# Mutating a minibinder against a 5-hydroxyisourate hydrolase-like protein

The binder covered a stretch of β-sheet near the target's C-terminus: an exposed strand edge, the sheet face beside it, and nearby aromatic loop residues. The target was 5-hydroxyisourate hydrolase-like isoform X2, from Acipenseroidei. All structures and binding outcomes here were computed, and none was measured.

Target sequence: MTLETMTQVHRSPLTTHVLNTARGAPAANLALSLYRLEGPPNLQEWRPLTCGVTNSDGRCPDLVSPETFTAGMYKMRFETGDYWNKLGETSFYPYVEIAFNIIDPSQKYHIPLLLSQFSYSTYRGS

Starting binder: HALDVNLSDAGRESRRVIDEITRRVAAAPGPLEFPLRFRDAEGRVKMTVFHVMAPHPGGAPAIEAELERLFRVLLRIVRAQ

The predicted pose of the binder on its target:
């Protein structure tokens, strides 16, 4: 991990923020993965790009660099069931996936997740 | 199908939307989605989608309490923009 790599993490064009609305706090230590849909039209598959864990602020700053962020269909998979299990609770949702299209990768995108044991919400920003 | 909250009257608008979602979740089974639109004084609109499983294990009072917590967070987020 170089200083340049750490600086680029703060400038990721794609960001998330996970908040636990049941407890009024960031969702720390929640695993997530970023995928891009790739391949020819009849053989498209989800290619993993990044795996990470939310920090104490509920953020995962090293999702993608501008050099790897291209137009296409992406999904973010949040391991919400595992998150609740580690807290000694059960969630209806074993995981949450948010799929989205990136048309202009030069823009910034914020895909937050607000979650409880039985519900979730996302806010779509640019 | 989207439910609107005008931020100039956010308290009353939020209560109306919370009551409506609570009623719909109590009335229908399955996973449900409620697109929400928050409008600020400049006319800008922020969209969220609330996803919830019905029937909710705590019934209508638990749904209402969860929505009250959610709306406090959502209103803080959209006002900070």
């Amino acid at each position: 991990m170089t200083l340049e790599t750490m600086t680029q993490v703060h400038r990721s064009p794609l960001t998330t923020h996970v908040l636990n609305t049941a407890r009024g706090a960031p969702a720390a230590n929640l695993a997530l993965s970023l995928y891009r849909l790739e391949g020819p039209p009849n053989l498209q598959e989800w290619r993993p790009l990044t795996c990470g864990v939310t920090n104490s602020d509920g953020r995962c700053p090293d999702l993608v660099s501008p050099e790897t962020f291209t137009a296409g269909m992406y999904k973010m998979r949040f391991e919400t069931g595992d998150y609740w299990n580690k807290l000694g609770e059960t969630s209806f949702y074993p995981y949450v996936e948010i799929a989205f299209n990136i048309i202009d990768p030069s823009q910034k995108y914020h895909i937050p997740l607000l979650l409880s044991q039985f519900s979730y919400s996302t806010y779509r920003g640019s | 199908h989207a439910l609107d909250v005008n931020l100039s009257d956010a308290g009353r608008e939020s209560r109306r939307v919370i009551d409506e979602i609570t009623r719909r979740v109590a009335a229908a089974p399955g996973p449900l989605e409620f697109p929400l639109r928050f409008r600020d004084a400049e006319g800008r609109v922020k969209m969220t989608v609330f996803h919830v499983m019905a029937p909710h294990p705590g019934g209508a009072p638990a749904i209402e309490a969860e929505l009250e917590r959610l709306f406090r967070v959502l209103l803080r987020i959209v006002r900070a923009q």

The third strand of the 81-residue binder paired with the target's backbone from Phe118 to Arg124, while its second helix lay over target Leu114. Each step mutated the current lead and was compared with it.

## 1. Lys46Arg

Binder Lys46, in the loop before the pairing strand, rested against target Tyr123. Arginine ranked lower. The complex had no reliable pose, so the contacts offered no explanation, but keeping the positive charge was evidently not enough.

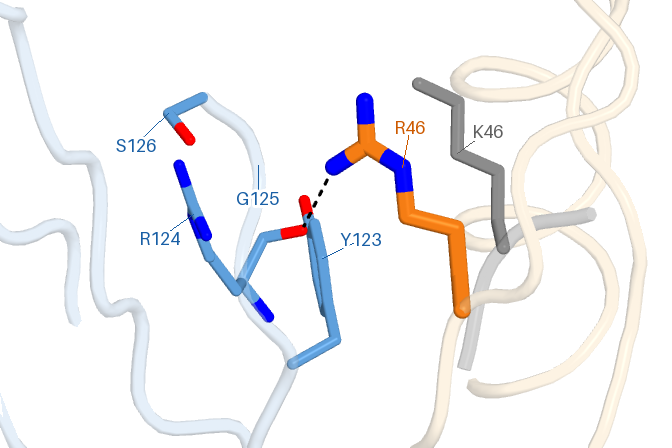
Lys46Arg near target Tyr123 and Arg124, with the old side chain gray, the new one orange and target residues blue. Each close-up shows one of several predicted models, with close polar atoms joined by dashes; the description keeps to bonds found in a majority of the models.

## 2. Glu66Ile

From the binder's second helix, Glu66 hydrogen-bonded to target Ser116 and Ser119. Isoleucine was predicted to impair binding severely. The binder could not be placed with confidence, plausibly because a hydrocarbon side chain cannot satisfy serine hydroxyls.

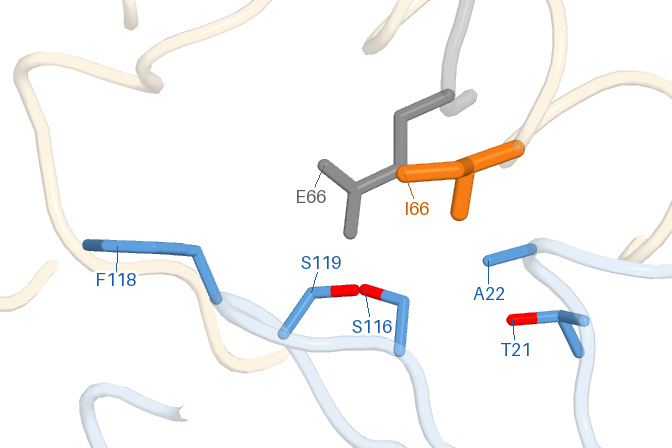
Glu66Ile with target Ser116, Phe118 and Ser119.

## 3. Leu70Ser

A helical turn along, binder Leu70 packed against target Leu114. Serine was computed to be unfavorable, and the pose became uncertain. A small polar group probably left the target's leucine poorly covered.

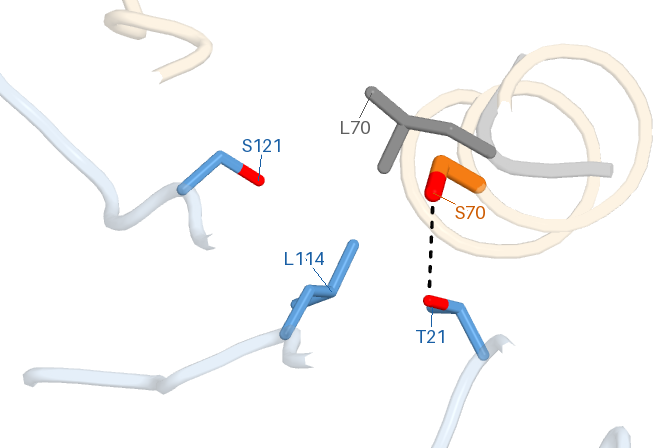
Leu70Ser with target Thr21, Leu114 and Ser121.

## 4. Lys46Pro

The binder lysine lying against target Tyr123 was next replaced by proline. This ranked higher and became the current lead. Proline kept the tyrosine contact, while binder Pro31 gained packing with target Phe92, binder Val49 reached target Arg124, and the backbone of binder Val52 hydrogen-bonded to target Tyr93. The ring may have stiffened the strand's entrance as neither lysine nor arginine could.

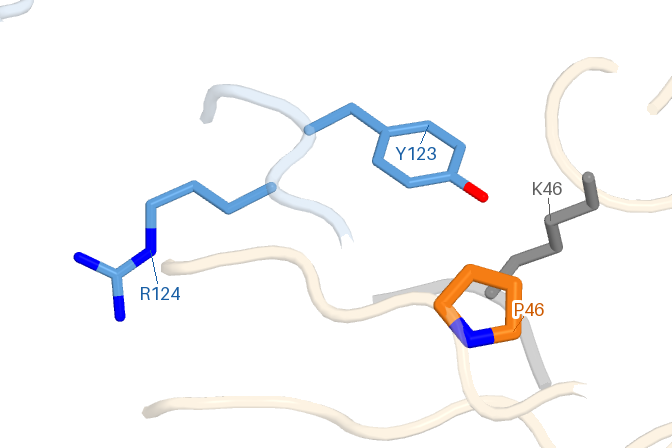
Lys46Pro beside target Tyr123 and Arg124.

## 5. Arg44Ile

Binder loop residue Arg44 had no persistent contact with the target. Isoleucine was predicted to be deleterious. It found no partner either, and the Pro31 and Val49 packing just gained disappeared, along with binder Met47's backbone bond to target Arg124. The effect was presumably indirect, perhaps through loop shape.

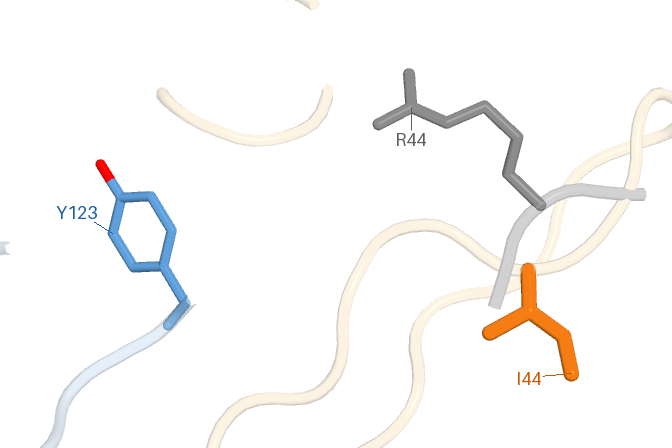
Arg44Ile with target Tyr123.

## 6. Pro31Ala

In another binder loop, Pro31 leaned on target Phe92. Alanine ranked far lower. It made no lasting target contact, binder Met53 lost its packing and backbone bond with target Phe118, and binder Val49 left target Arg124. Proline may have supplied both a contact surface and a loop shape that supported the strand.

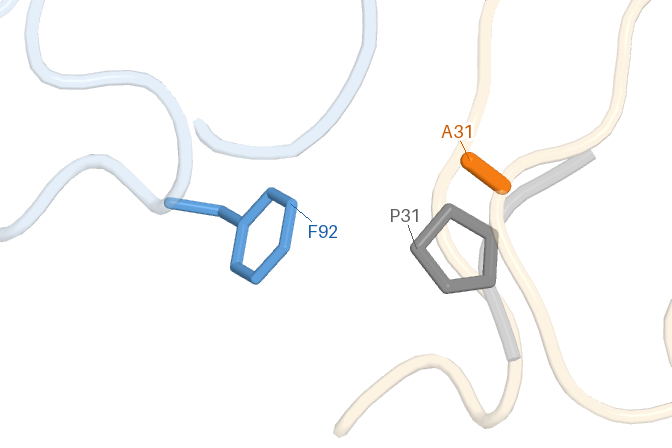
Pro31Ala with target Phe92.

## 7. Val73Gln

Val73, on the binder's second helix, sat against target Thr21 and Leu114. Glutamine was predicted to impair binding. It only grazed target Leu19 and Thr21, and binder Val49 lost target Arg124. A long polar side chain seemed poorly suited to covering the leucine.

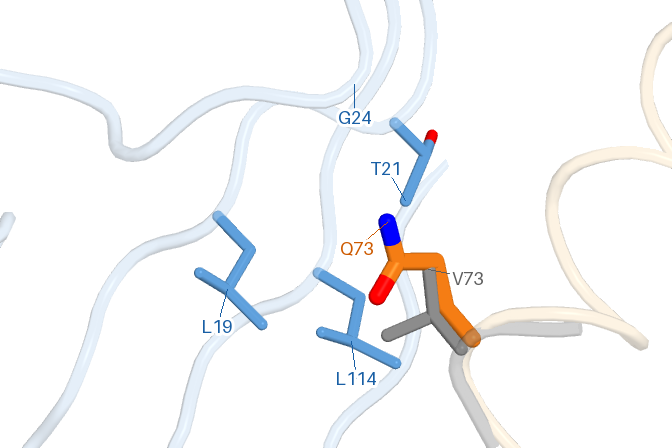
Val73Gln with target Leu19, Thr21 and Leu114.

## 8. Phe50Ile

In the binder's pairing strand, Phe50 contacted target Ser119. The isoleucine variant ranked lower. Its side chain met target Ser121 instead, and binder Val78 reached target Tyr123, while binder Val49 lost target Arg124. A branched aliphatic group may have fitted this serine-lined surface less well than a flat ring.

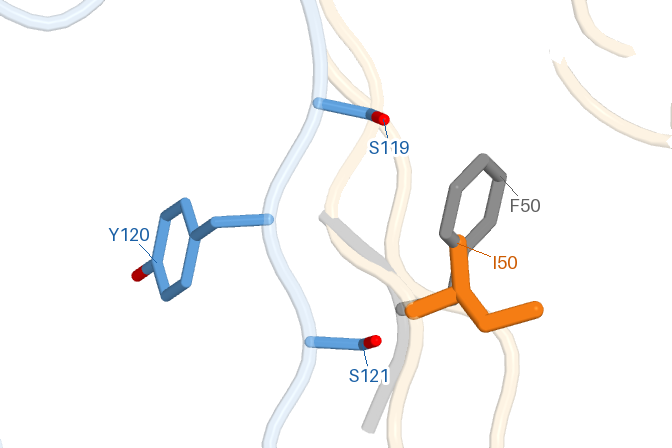
Phe50Ile with target Ser119, Tyr120 and Ser121.

## 9. Thr48Gln

Binder strand residue Thr48 only brushed target residues Ser121 through Arg124. The mutation to glutamine was computed to be unfavorable. Gln48 packed against target Tyr123 and binder Phe50 reached target Ser121, but target Arg124 lost its backbone bond to binder Met47 and its packing with binder Val49. Threonine's β-branching favors strands, so the added packing may have come at the expense of pairing.

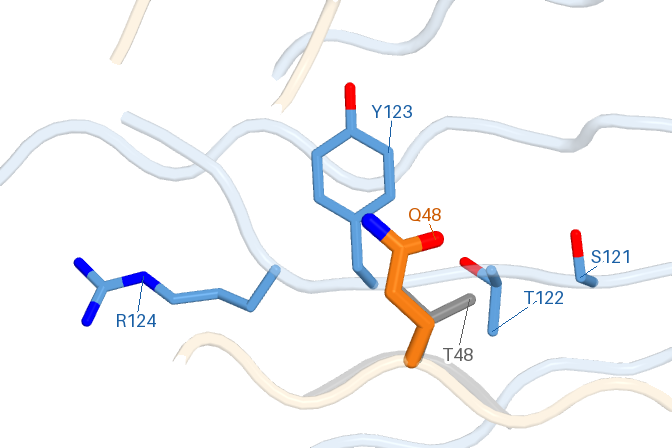
Thr48Gln with target Ser121 through Arg124.

## 10. Pro31Leu

Leucine replaced the binder proline that touched target Phe92. It was predicted to be strongly deleterious. Leu31 still reached Phe92, but binder Pro46 lost target Tyr123, and binder Met47 and Val49 lost target Arg124. Hydrophobic contact apparently could not substitute for proline's backbone constraint.

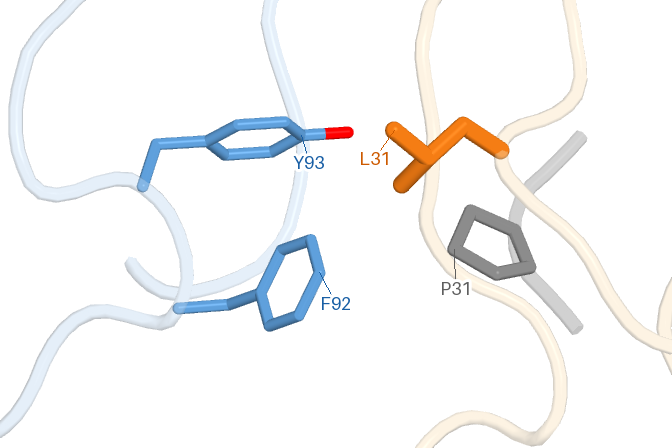
Pro31Leu with target Phe92 and Tyr93.

## 11. Met53Ala

At the end of the binder's pairing strand, Met53 packed against target Phe92 and Phe118 and bonded to the latter's backbone. Alanine ranked far higher and was carried forward. It kept all those interactions, so the contacts alone did not explain the gain. Possibly a methyl group fitted beside the rings with less crowding than a long, flexible methionine.

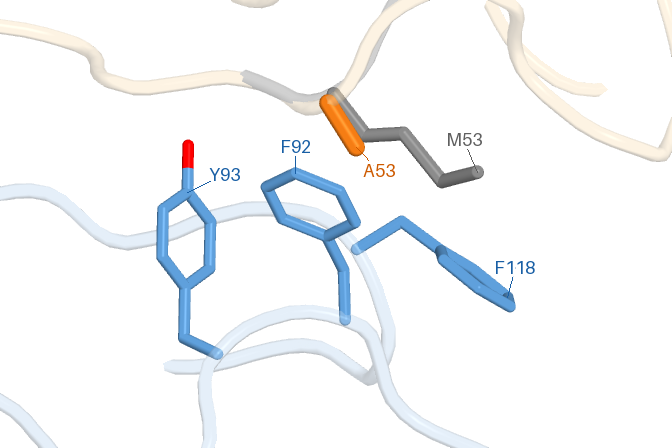
Met53Ala with target Phe92, Tyr93 and Phe118.

## 12. Pro31Ile

In the Lys46Pro+Met53Ala lead, binder Pro31 still lay against target Phe92. Isoleucine there was computed to be highly unfavorable. That contact survived, but binder Ala53 and His56 stopped packing against target Phe118, and binder Val49 lost target Arg124. As with alanine and leucine, the likeliest cause was the loss of proline's geometry.

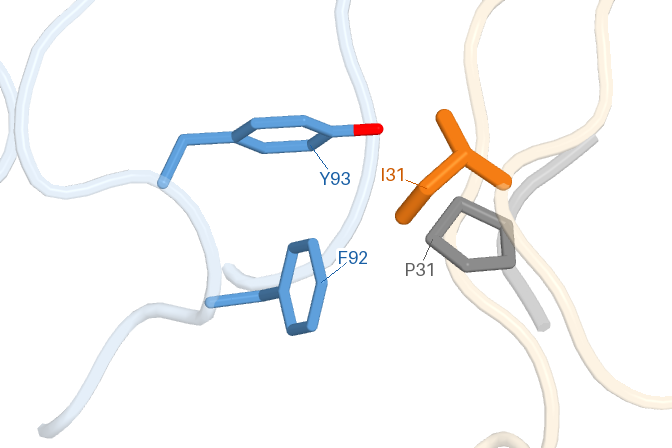
Pro31Ile with target Phe92 and Tyr93.

## 13. Phe50His

Binder Phe50, which rested on target Ser119, was changed to histidine. This was predicted to improve binding, and the variant became the current lead.

His50 took over the backbone bond to target Thr122 from binder Val49, suggesting that the strand had slid by one residue. Binder Pro46 gained backbone bonding to target Ser126, and binder Met47 packed against target Tyr123. Meanwhile, binder Val49 left target Arg124, and binder His51 lost its backbone pairing with target Tyr120. A smaller, polar ring may have suited this alignment better than phenylalanine or isoleucine, though the backbone contacts did not show why.

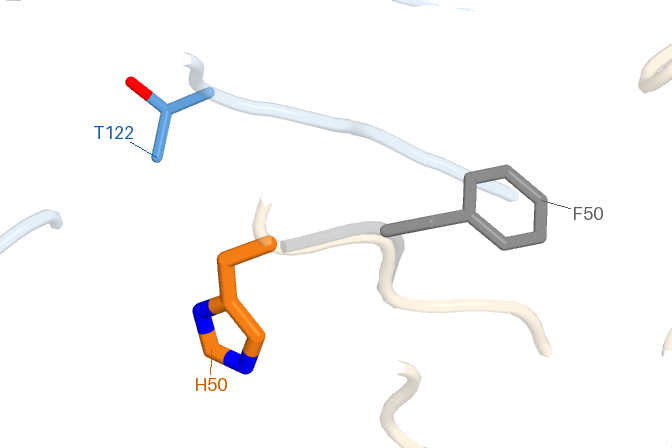
Phe50His with target Thr122, the old binder laid onto the new pose.

## 14. Glu66Gln

Binder Glu66 now packed against target Ser116 and Phe118, and hydrogen-bonded to target Ser119 and the backbone of Gln117 and Phe118. Glutamine was predicted to be neutral and was not kept. It held most of these contacts, trading the Gln117 bond for one to Ser116, while binder His51 lost its bond to target Tyr120's backbone. Set beside the isoleucine result, this suggested that hydrogen bonding mattered more than charge.

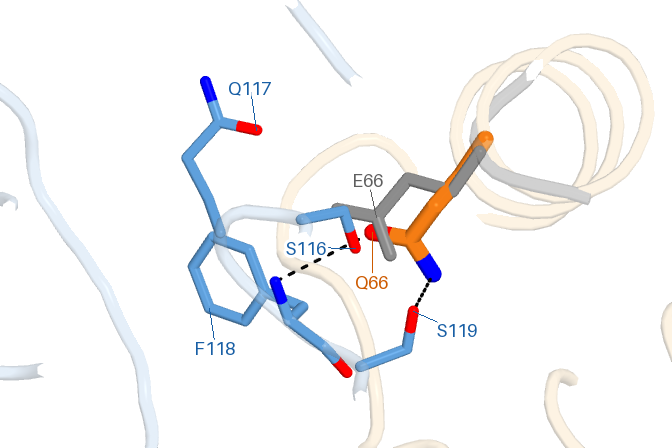
Glu66Gln with target Ser116 through Ser119.

## 15. Ala54Leu

Just past the strand, binder Ala54 touched target Phe92 and paired with the backbone of target Phe118. Leucine ranked lower. It kept these contacts and added target Tyr93, but binder Pro31 lost Phe92, and binder Glu66 lost its bond to target Gln117 and its packing with Phe118. The extra bulk probably displaced its neighbors.

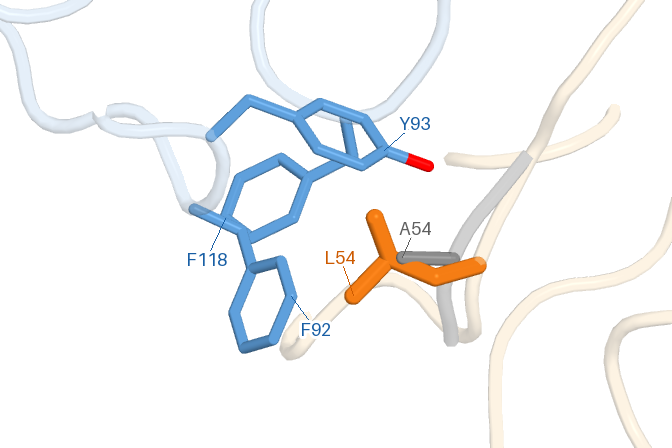
Ala54Leu with target Phe92, Tyr93 and Phe118.

## 16. Ile77Val

On the binder's second helix, Ile77 lay against target Tyr123. Valine ranked about the same, leaving the current lead unchanged. It still reached the tyrosine, so isoleucine's extra carbon seemed dispensable.

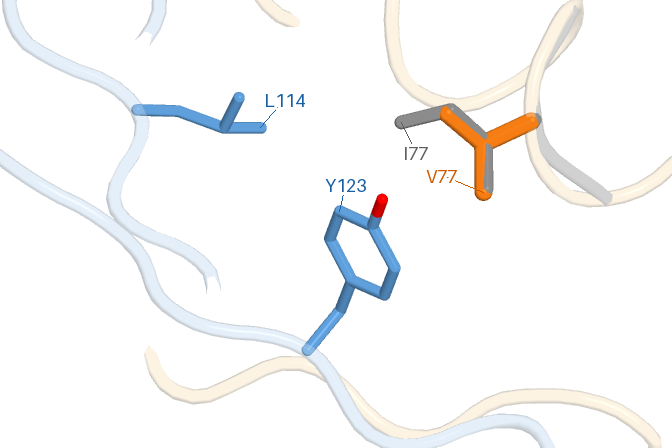
Ile77Val with target Leu114 and Tyr123.

## 17. Val45Thr

Binder loop residue Val45 hydrogen-bonded through its backbone to target Ser126. Threonine was computed to be neutral and was not adopted. It only skimmed Ser126, which suggested that this peripheral bond contributed little.

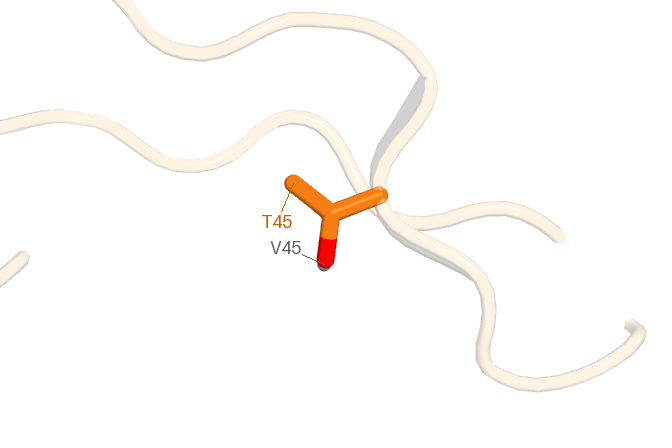
Val45Thr, with no target residue close enough to be drawn.

## What this target wants from a binder

The best design was Lys46Pro+Phe50His+Met53Ala, which ranked far higher than the start and had a confidently predicted interface.

Final sequence: HALDVNLSDAGRESRRVIDEITRRVAAAPGPLEFPLRFRDAEGRVPMTVHHVAAPHPGGAPAIEAELERLFRVLLRIVRAQ

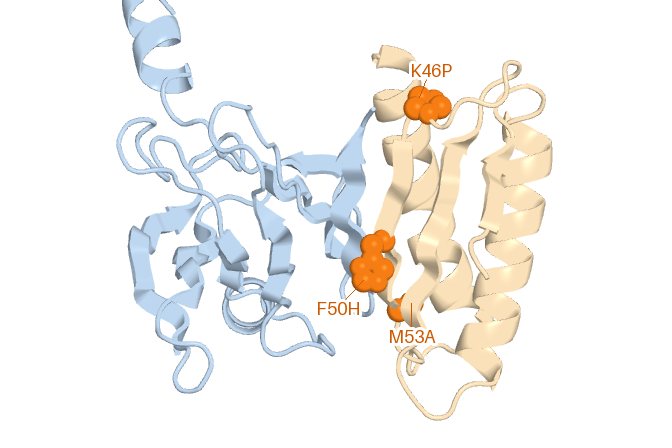
The final complex, with the target pale blue, the binder pale orange and the mutated side chains as orange spheres.

The predictions favored a strand paired along the target's exposed edge. In the final model, binder Pro46, Thr48, His50, Val52 and Ala54 bonded backbone to backbone with target Ser126, Arg124, Thr122, Tyr120 and Phe118, respectively. Proline was preferred at binder position 46, threonine over glutamine at 48, and histidine at 50.

Near target Phe92 and Phe118, the predictions favored proline at binder position 31 and small side chains at 53 and 54. On the helix, they favored hydrophobic residues at 70 and 73 over target Leu114, either isoleucine or valine at 77, and a hydrogen-bonding glutamate or glutamine at 66.

The changes to avoid, by the same predictions, were replacing binder Pro31, putting polar groups over target Leu114, adding bulk at binder positions 53 or 54, and placing isoleucine at 44, 50 or 66. An added side-chain contact did not ensure a higher rank when contacts elsewhere were lost.